# Designing an antibody Fv against an AlpA family regulator

The target is an AlpA family phage regulatory protein, or possibly one domain of it, from an unclassified Methylobacterium.

Target sequence: MAHSYLDDLPREVASQIAMNRIVGAAEAASFCNYSLPHWRRLYRAKRVPAPVKLNGRKVGWKLGTLIEFNSQRSGY

Starting Fv: VH: QVQLVESGGGLIQPGGSLRLSCAASGFTFSRYTMSWVRQAPGKGLEWVSVIILDRFTYYADSVKGRFTISRDNSKNTLYLQMNSLRAEDTAVYYCARVSLWLNKVDYWGQGTLVTVSS VL: QSALTQPPSASGSPGQSVTISCTGTSSDVGGESYVSWYQQHPGKAPKLMIYEDSKRPSGVPDRFSGSKSGNTASLTVSGLQAEDEADYYCSSSASSNTGLVFGGGTKLTVL

The predicted pose of the binder on its target:
Amino acid sequence: MAHSYLDDLPREVASQIAMNRIVGAAEAASFCNYSLPHWRRLYRAKRVPAPVKLNGRKVGWKLGTLIEFNSQRSGY
Amino acid sequence: QVQLVESGGGLIQPGGSLRLSCAASGFTFSRYTMSWVRQAPGKGLEWVSVIILDRFTYYADSVKGRFTISRDNSKNTLYLQMNSLRAEDTAVYYCARVSLWLNKVDYWGQGTLVTVSS
Amino acid sequence: QSALTQPPSASGSPGQSVTISCTGTSSDVGGESYVSWYQQHPGKAPKLMIYEDSKRPSGVPDRFSGSKSGNTASLTVSGLQAEDEADYYCSSSASSNTGLVFGGGTKLTVL
Repeated sequence: MAHSYLDDLPREVASQIAMNRIVGAAEAASFCNYSLPHWRRLYRAKRVPAPVKLNGRKVGWKLGTLIEFNSQRSGY
Repeated sequence: QVQLVESGGGLIQPGGSLRLSCAASGFTFSRYTMSWVRQAPGKGLEWVSVIILDRFTYYADSVKGRFTISRDNSKNTLYLQMNSLRAEDTAVYYCARVSLWLNKVDYWGQGTLVTVSS
Repeated sequence: QSALTQPPSASGSPGQSVTISCTGTSSDVGGESYVSWYQQHPGKAPKLMIYEDSKRPSGVPDRFSGSKSGNTASLTVSGLQAEDEADYYCSSSASSNTGLVFGGGTKLTVL
């Protein structure tokens, strides 16, 4: 059920969204099927993709990197 | 034993097209992110393109609109279709198995040379 | 051109230690992105030497070590041997996309 809405889009559009979209911690956690507290523990332990720094003090995660991370977990 | 073997390189005139192939073996090909990395003679490594699963593709700005990365998981083969070739595309092209979230390339092929010259 | 800065060359005598730097920004090397290092001998494909800043793949000698401080990652080769003469590339994530970014490379000469 955490299927990306990207699955219903044309390949080129889905790739542009995945490449360009950066999501916050709560959305990253939900996308990867973790609770936010669990995601933060994994992030501090460097067990999930590293965030990127945005303008100012905010951080986020590249959606494409999260997609890859999920696919590798699913493959075991 | 992981193996990546590139083919399809050669001499081509500017404006021409060429298709590179990379035969993969020794791992579950469909589960891995794959990439093309090139190296102009005497120069450094330059990332070209990446494909995540069989769907999400990204390109370096220098090749966007001219190159298309694709894969056939039933044949364990990665492709690079190169159109509108320019002299600056002259390079050895490496097939690479990557993990983007760890920012690493753990296996490289031997490379195939593409020369774009009049 | 690379966003990651490496010295174009480095050298040392057999048995000595040499450190190769890779300087980026707080958005890549300094920003929690993982750094990898590659060795390339002339006419050969690159080989992964260090990943996740400081880890060695199986088969890479422990005289190769990686570290990171601030915006700079370092590869140290101790106990230099003639076969260590090669080009070395660092890599980190691009700040604006999911592609790989390589440093410009460092030619290591063993004197």

The site spans helical stretches at target L6–N20 and G64–Q72, along with loop and strand residues around K46–K62. At the start, the heavy chain (HC) covers the helices and reaches target R47–P49, while the light chain (LC) meets target Y43, K46 and K62. Numbering is sequential along each chain.

All structures and binding outcomes here are computed predictions, not measurements. Each design is made from the current lead, the best so far, and compared with it.

## LC N97D

Predicted binding by the LC N97D variant resembles that of the starting design, which remains the lead. In CDR-L3, N97 only grazes target M19 and K62. Aspartate forms a backbone hydrogen bond to K62, and HC R55 gains a bond to the target L9 backbone, without evident benefit.

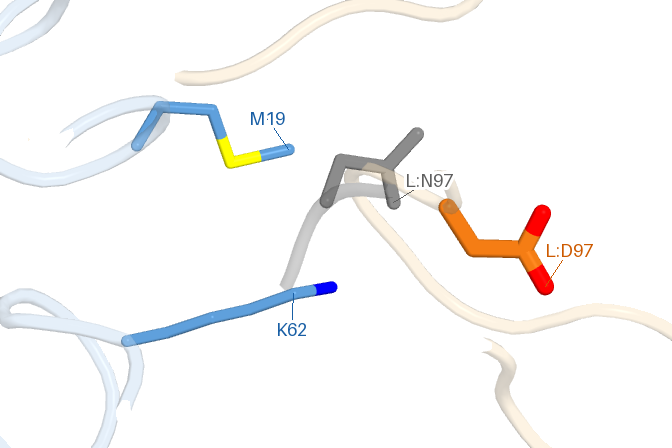
LC N97D beside target M19 and K62, with the old side chain gray, the new one orange and target residues blue. Each close-up shows one of several predicted models, with close polar atoms joined by dashes; the text goes by what most predictions agree on, which may be fewer bonds.

## HC F56M

Under HC F56M, predicted affinity goes down, and the replacement is dropped. In CDR-H2, F56 rests against target L6, A14, A18 and I67. Methionine keeps I67 and reaches M19 but loses the rest. A broad aromatic ring probably covers this hydrophobic patch better than a slim, flexible chain.

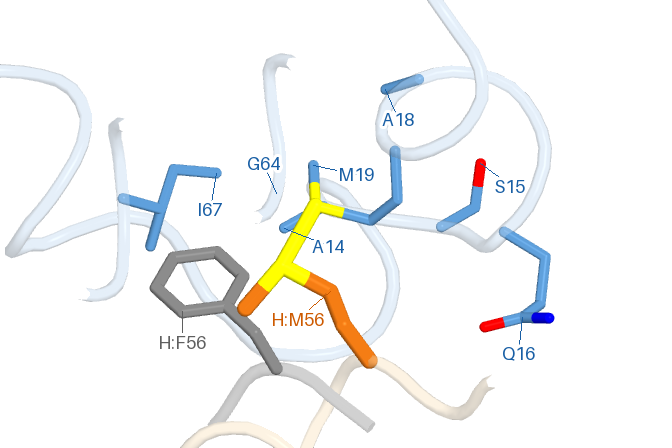
HC F56M among target A14, A18, M19 and I67.

## LC T98P

What LC T98P produces is tighter predicted binding, and this design becomes the current lead. Threonine in CDR-L3 lies against target K62, whereas proline meets M19. A nonpolar side chain plausibly suits these surroundings better than a hydroxyl-bearing one.

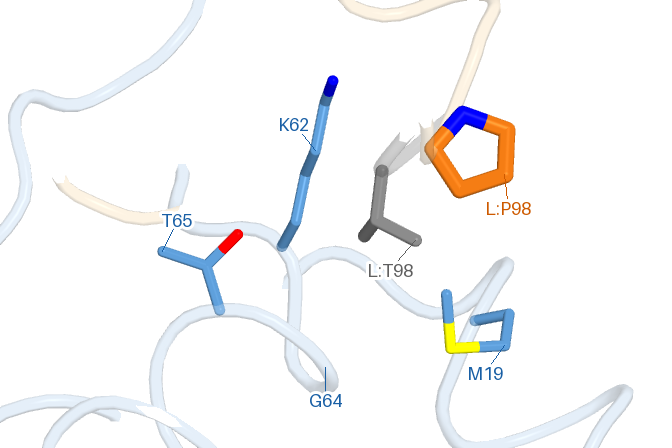
LC T98P near target M19 and K62.

## LC E32Y

LC E32Y leaves the modelled complex about as stable as before and is not kept. In the current lead, E32 of CDR-L1 touches target P51. Tyrosine extends this contact to K53 and V59 on the strands, but the wider coverage brings no clear gain.

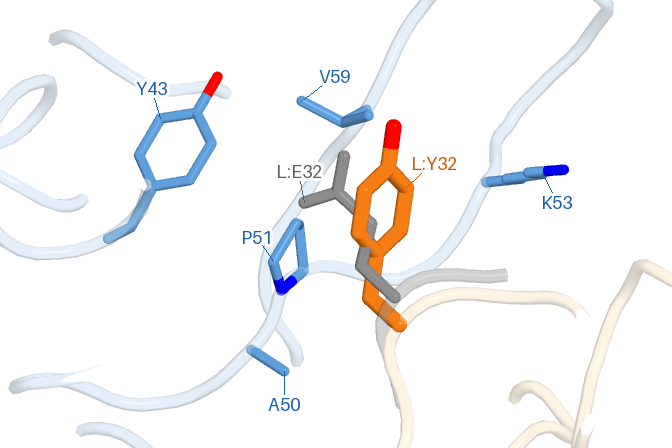
LC E32Y beside target P51, K53 and V59.

## LC P98L

Predicted binding by the LC P98L variant is on a par with the current lead, so proline stays. Leucine trades target M19 for K62 and G64. This suggests that nonpolar character matters more here than either proline's rigidity or the particular contact with M19.

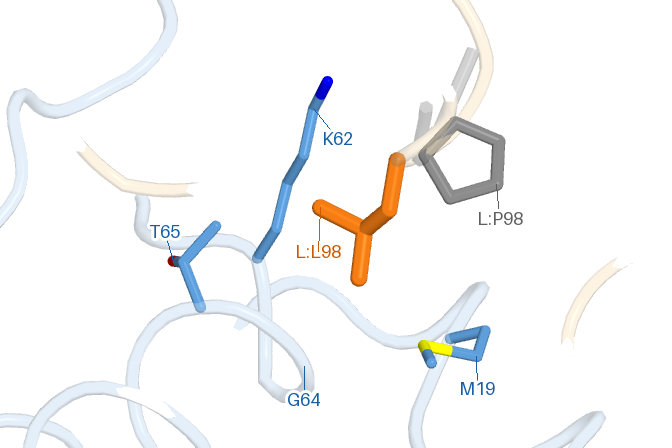
LC P98L near target M19, K62 and G64.

## HC F56W/HC S99G/LC S95V

Under HC F56W/HC S99G/LC S95V, predicted affinity falls sharply, and the set is dropped. Beforehand, HC F56 covers the hydrophobic patch, HC S99 brushes target E68 and Q72, and LC S95 brushes V52 and K62. The variant cannot be placed reliably on the target. Tryptophan might crowd the patch or glycine loosen CDR-H3, but no single replacement can be blamed.

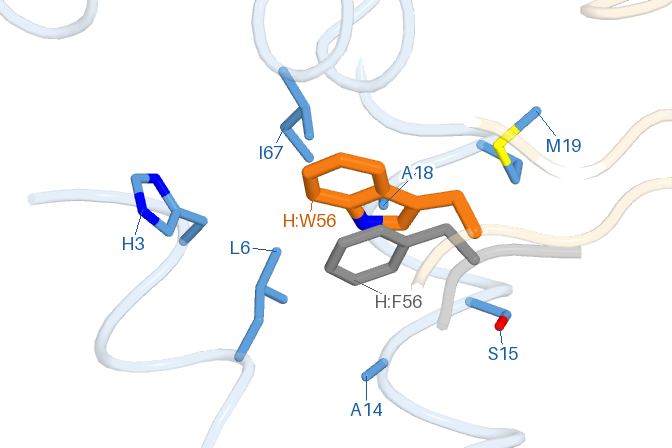
HC F56W laid onto the earlier design's pose, near target L6, A14, A18 and I67.

## HC N103Q

HC N103Q yields tighter predicted binding and joins LC P98 in the current lead. In CDR-H3, asparagine has no stable target contact, and glutamine only just reaches A50. Elsewhere, HC L100 meets target T65 and LC S93 hydrogen-bonds to K62, while LC Y34 loses its bond to the V48 backbone and LC D53 its salt bridge with K46. These mixed changes do not clearly explain the gain.

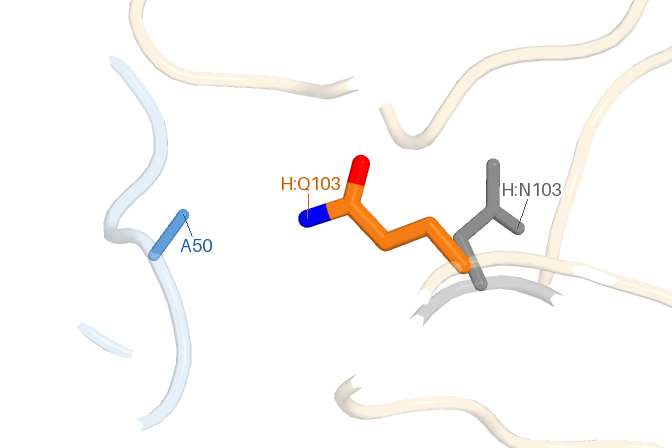
HC N103Q near target A50.

## LC E32Y with HC Q103 in place

On the updated lead, LC E32Y leaves the predicted stability of the complex essentially unchanged and is set aside. Tyrosine again adds target K53 and V59 to glutamate's contact with P51, so more contact need not mean a better design.

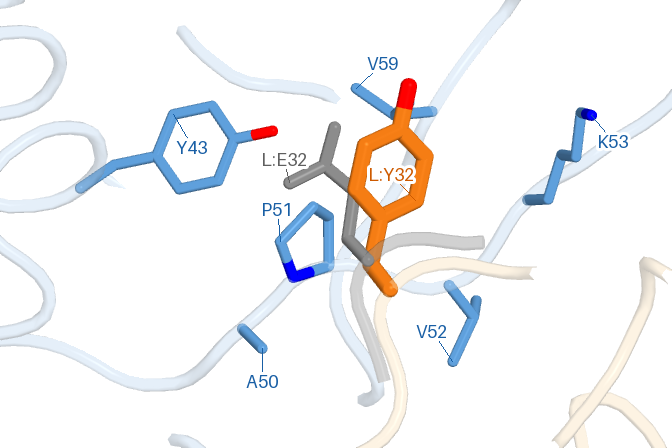
LC E32Y among target P51, V52, K53 and V59.

## LC E32W

Binding by the LC E32W variant is predicted to resemble that of the current lead, which stands. Tryptophan keeps target P51 and adds Y43, while HC L100 loses T65. This position appears to accept acidic and large aromatic side chains alike.

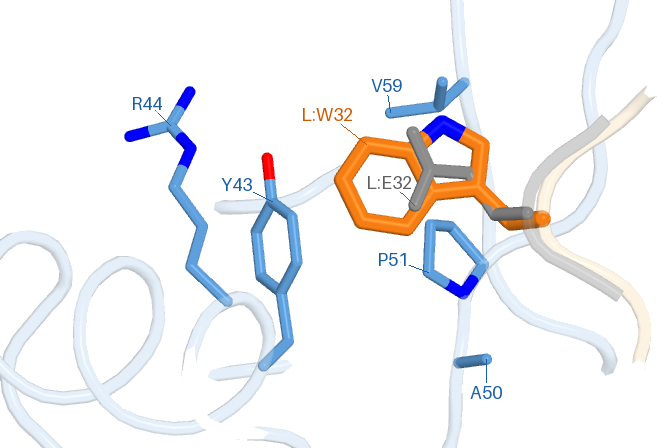
LC E32W beside target Y43 and P51.

## HC S99F

Under HC S99F, computed affinity drops steeply, so serine stays. This small CDR-H3 residue lightly touches target E68, whereas phenylalanine presses against Q72. CDR-H2 gains contacts with target L6 and M19, but HC I52 leaves G64, and the backbone hydrogen bonds from HC D54 to R11 and HC R55 to L6 disappear. The bulky ring probably shifts how the heavy chain sits.

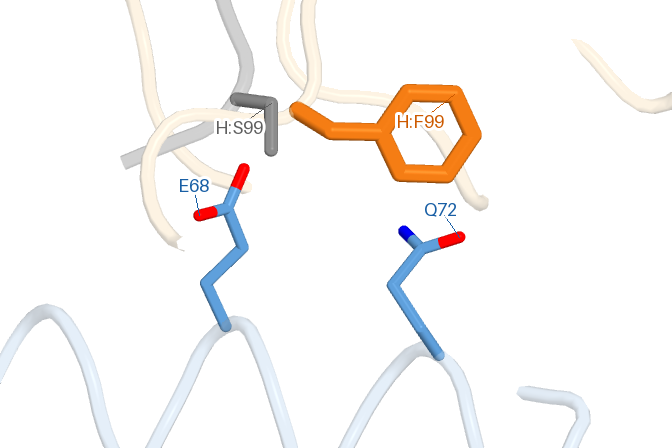
HC S99F near target E68 and Q72.

## HC T57R

What HC T57R produces is much weaker predicted binding, and it is discarded. T57 in CDR-H2 makes a backbone hydrogen bond to target S15, while arginine holds no lasting contact. HC F56 gains target M19, but HC R55 loses its bond to L6, HC L100 leaves T65, and LC S93 releases K62. The long, charged side chain may displace the loop and unsettle the wider interface.

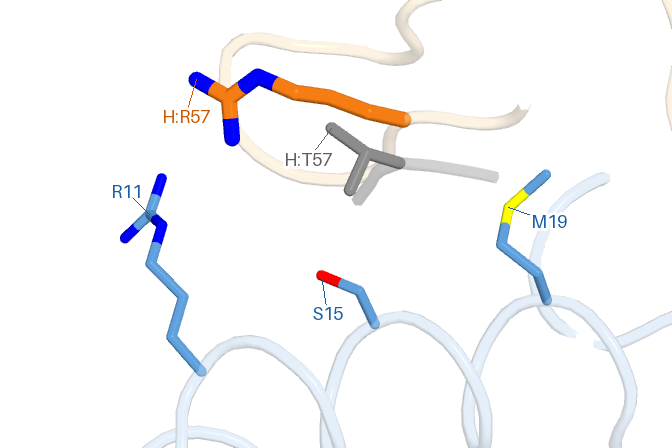
HC T57R near target R11, S15 and M19.

## HC W101N

HC W101N greatly destabilizes the modelled complex and is not carried forward. The CDR-H3 tryptophan nestles against target R47, V48, P49 and F69, with a backbone hydrogen bond to E68. With asparagine, no dependable binding arrangement emerges. A small polar amide probably cannot replace the indole's broad hydrophobic surface.

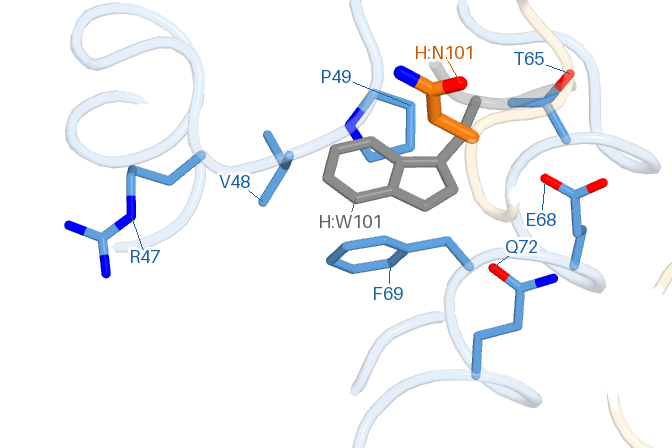
HC W101N laid onto the earlier design's pose, near target R47, V48, P49, E68 and F69.

## LC S93N

Predicted binding by the LC S93N variant matches that of the current lead, and serine is retained. Both side chains can accept hydrogen bonds, and both residues bond from CDR-L3 to target K62, which likely makes them interchangeable.

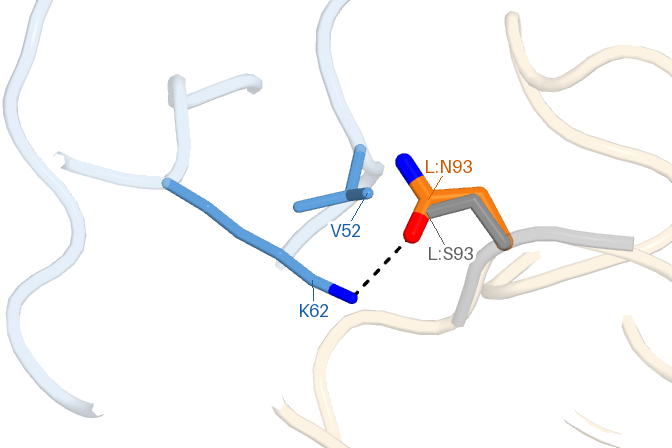
LC S93N beside target V52 and K62.

## HC R31K

Under HC R31K, predicted affinity holds steady, and the lead is unchanged. Lysine preserves the positive charge in CDR-H1 and the backbone hydrogen bond to target Q72. It also bonds to the S71 backbone, to little apparent effect.

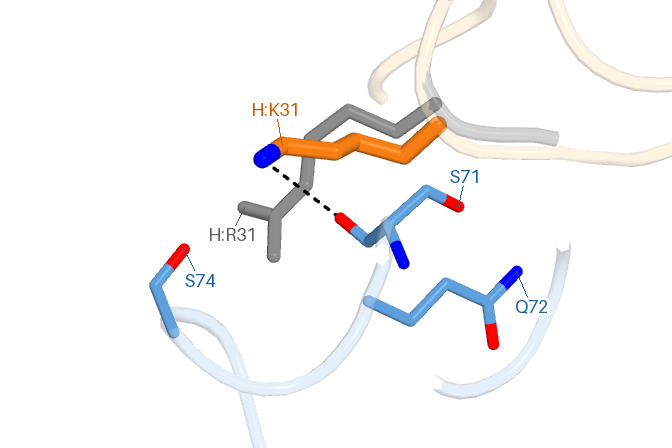
HC R31K near target S71 and Q72.

## HC Q103V

HC Q103V gives largely unaltered predicted binding, so glutamine stays. Valine loses the faint touch on target A50, while HC L53 picks up Y76. The earlier gain over asparagine therefore seems unlikely to depend on A50 and may reflect an indirect effect on loop shape.

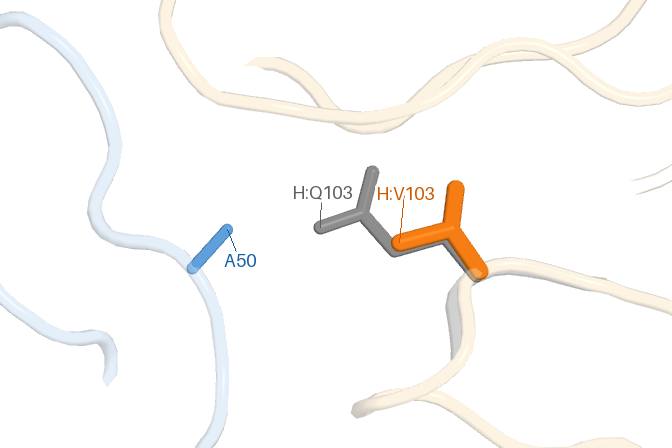
HC Q103V near target A50.

## HC F56Y/HC K104R/LC E32Y

HC F56Y/HC K104R/LC E32Y stabilizes the modelled complex, and all three replacements are kept. HC Y56 preserves the ring's contacts with target L6, A14, A18 and I67. Neither lysine nor arginine at HC 104 in CDR-H3 engages the target consistently, and LC Y32 again extends from P51 to K53 and V59. Meanwhile, HC L100 loses target T65, and HC R55 approaches the like-charged R11. LC E32Y is neutral alone and the others are untested singly, so the credit belongs to the combination.

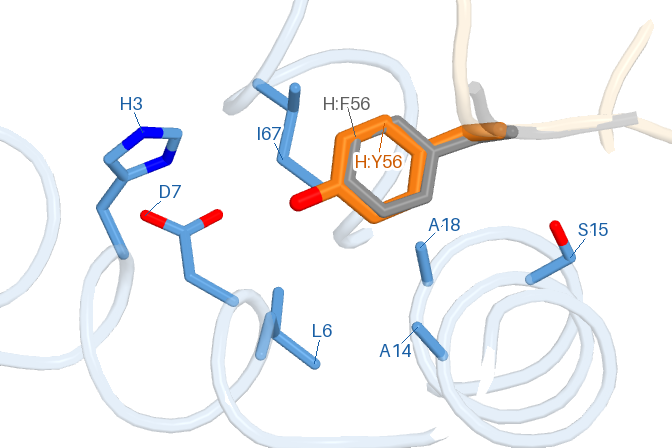
HC F56Y among target L6, A14, A18 and I67.

## The final design

The best design overall carries HC F56Y/HC N103Q/HC K104R/LC E32Y/LC T98P. It is predicted to bind far better than the starting Fv, with a confidently modelled interface.

Final Fv: VH: QVQLVESGGGLIQPGGSLRLSCAASGFTFSRYTMSWVRQAPGKGLEWVSVIILDRYTYYADSVKGRFTISRDNSKNTLYLQMNSLRAEDTAVYYCARVSLWLQRVDYWGQGTLVTVSS VL: QSALTQPPSASGSPGQSVTISCTGTSSDVGGYSYVSWYQQHPGKAPKLMIYEDSKRPSGVPDRFSGSKSGNTASLTVSGLQAEDEADYYCSSSASSNPGLVFGGGTKLTVL

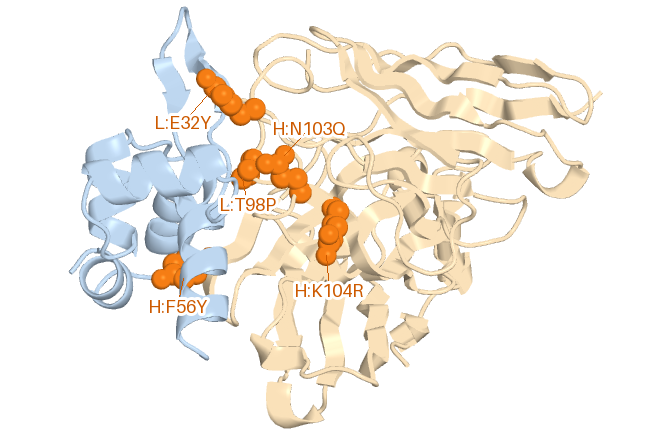
The final complex, with the target pale blue, the binder pale orange and side chains that differ from the start as orange spheres.

## What the target wants

The predictions favor aromatic anchors on the heavy chain: tryptophan at HC 101 against target R47–P49 and F69, and phenylalanine or tyrosine at HC 56 over L6, A14, A18 and I67. Around them, hydrogen bonds join CDR-H2 to target R11 and S15, HC T33 and CDR-H3 to E68, and CDR-L3 to K62. These appear best served by keeping a small serine at HC 99 and threonine at HC 57.

Nonpolar proline or leucine is favored at LC 98, and glutamine or valine over asparagine at HC 103. LC 32 tolerates acidic or aromatic residues, while LC 93, LC 97 and HC 31 accept the similar polar or charged replacements tried. The predictions argue against giving up either aromatic anchor, adding bulk at HC 99 or placing arginine at HC 57.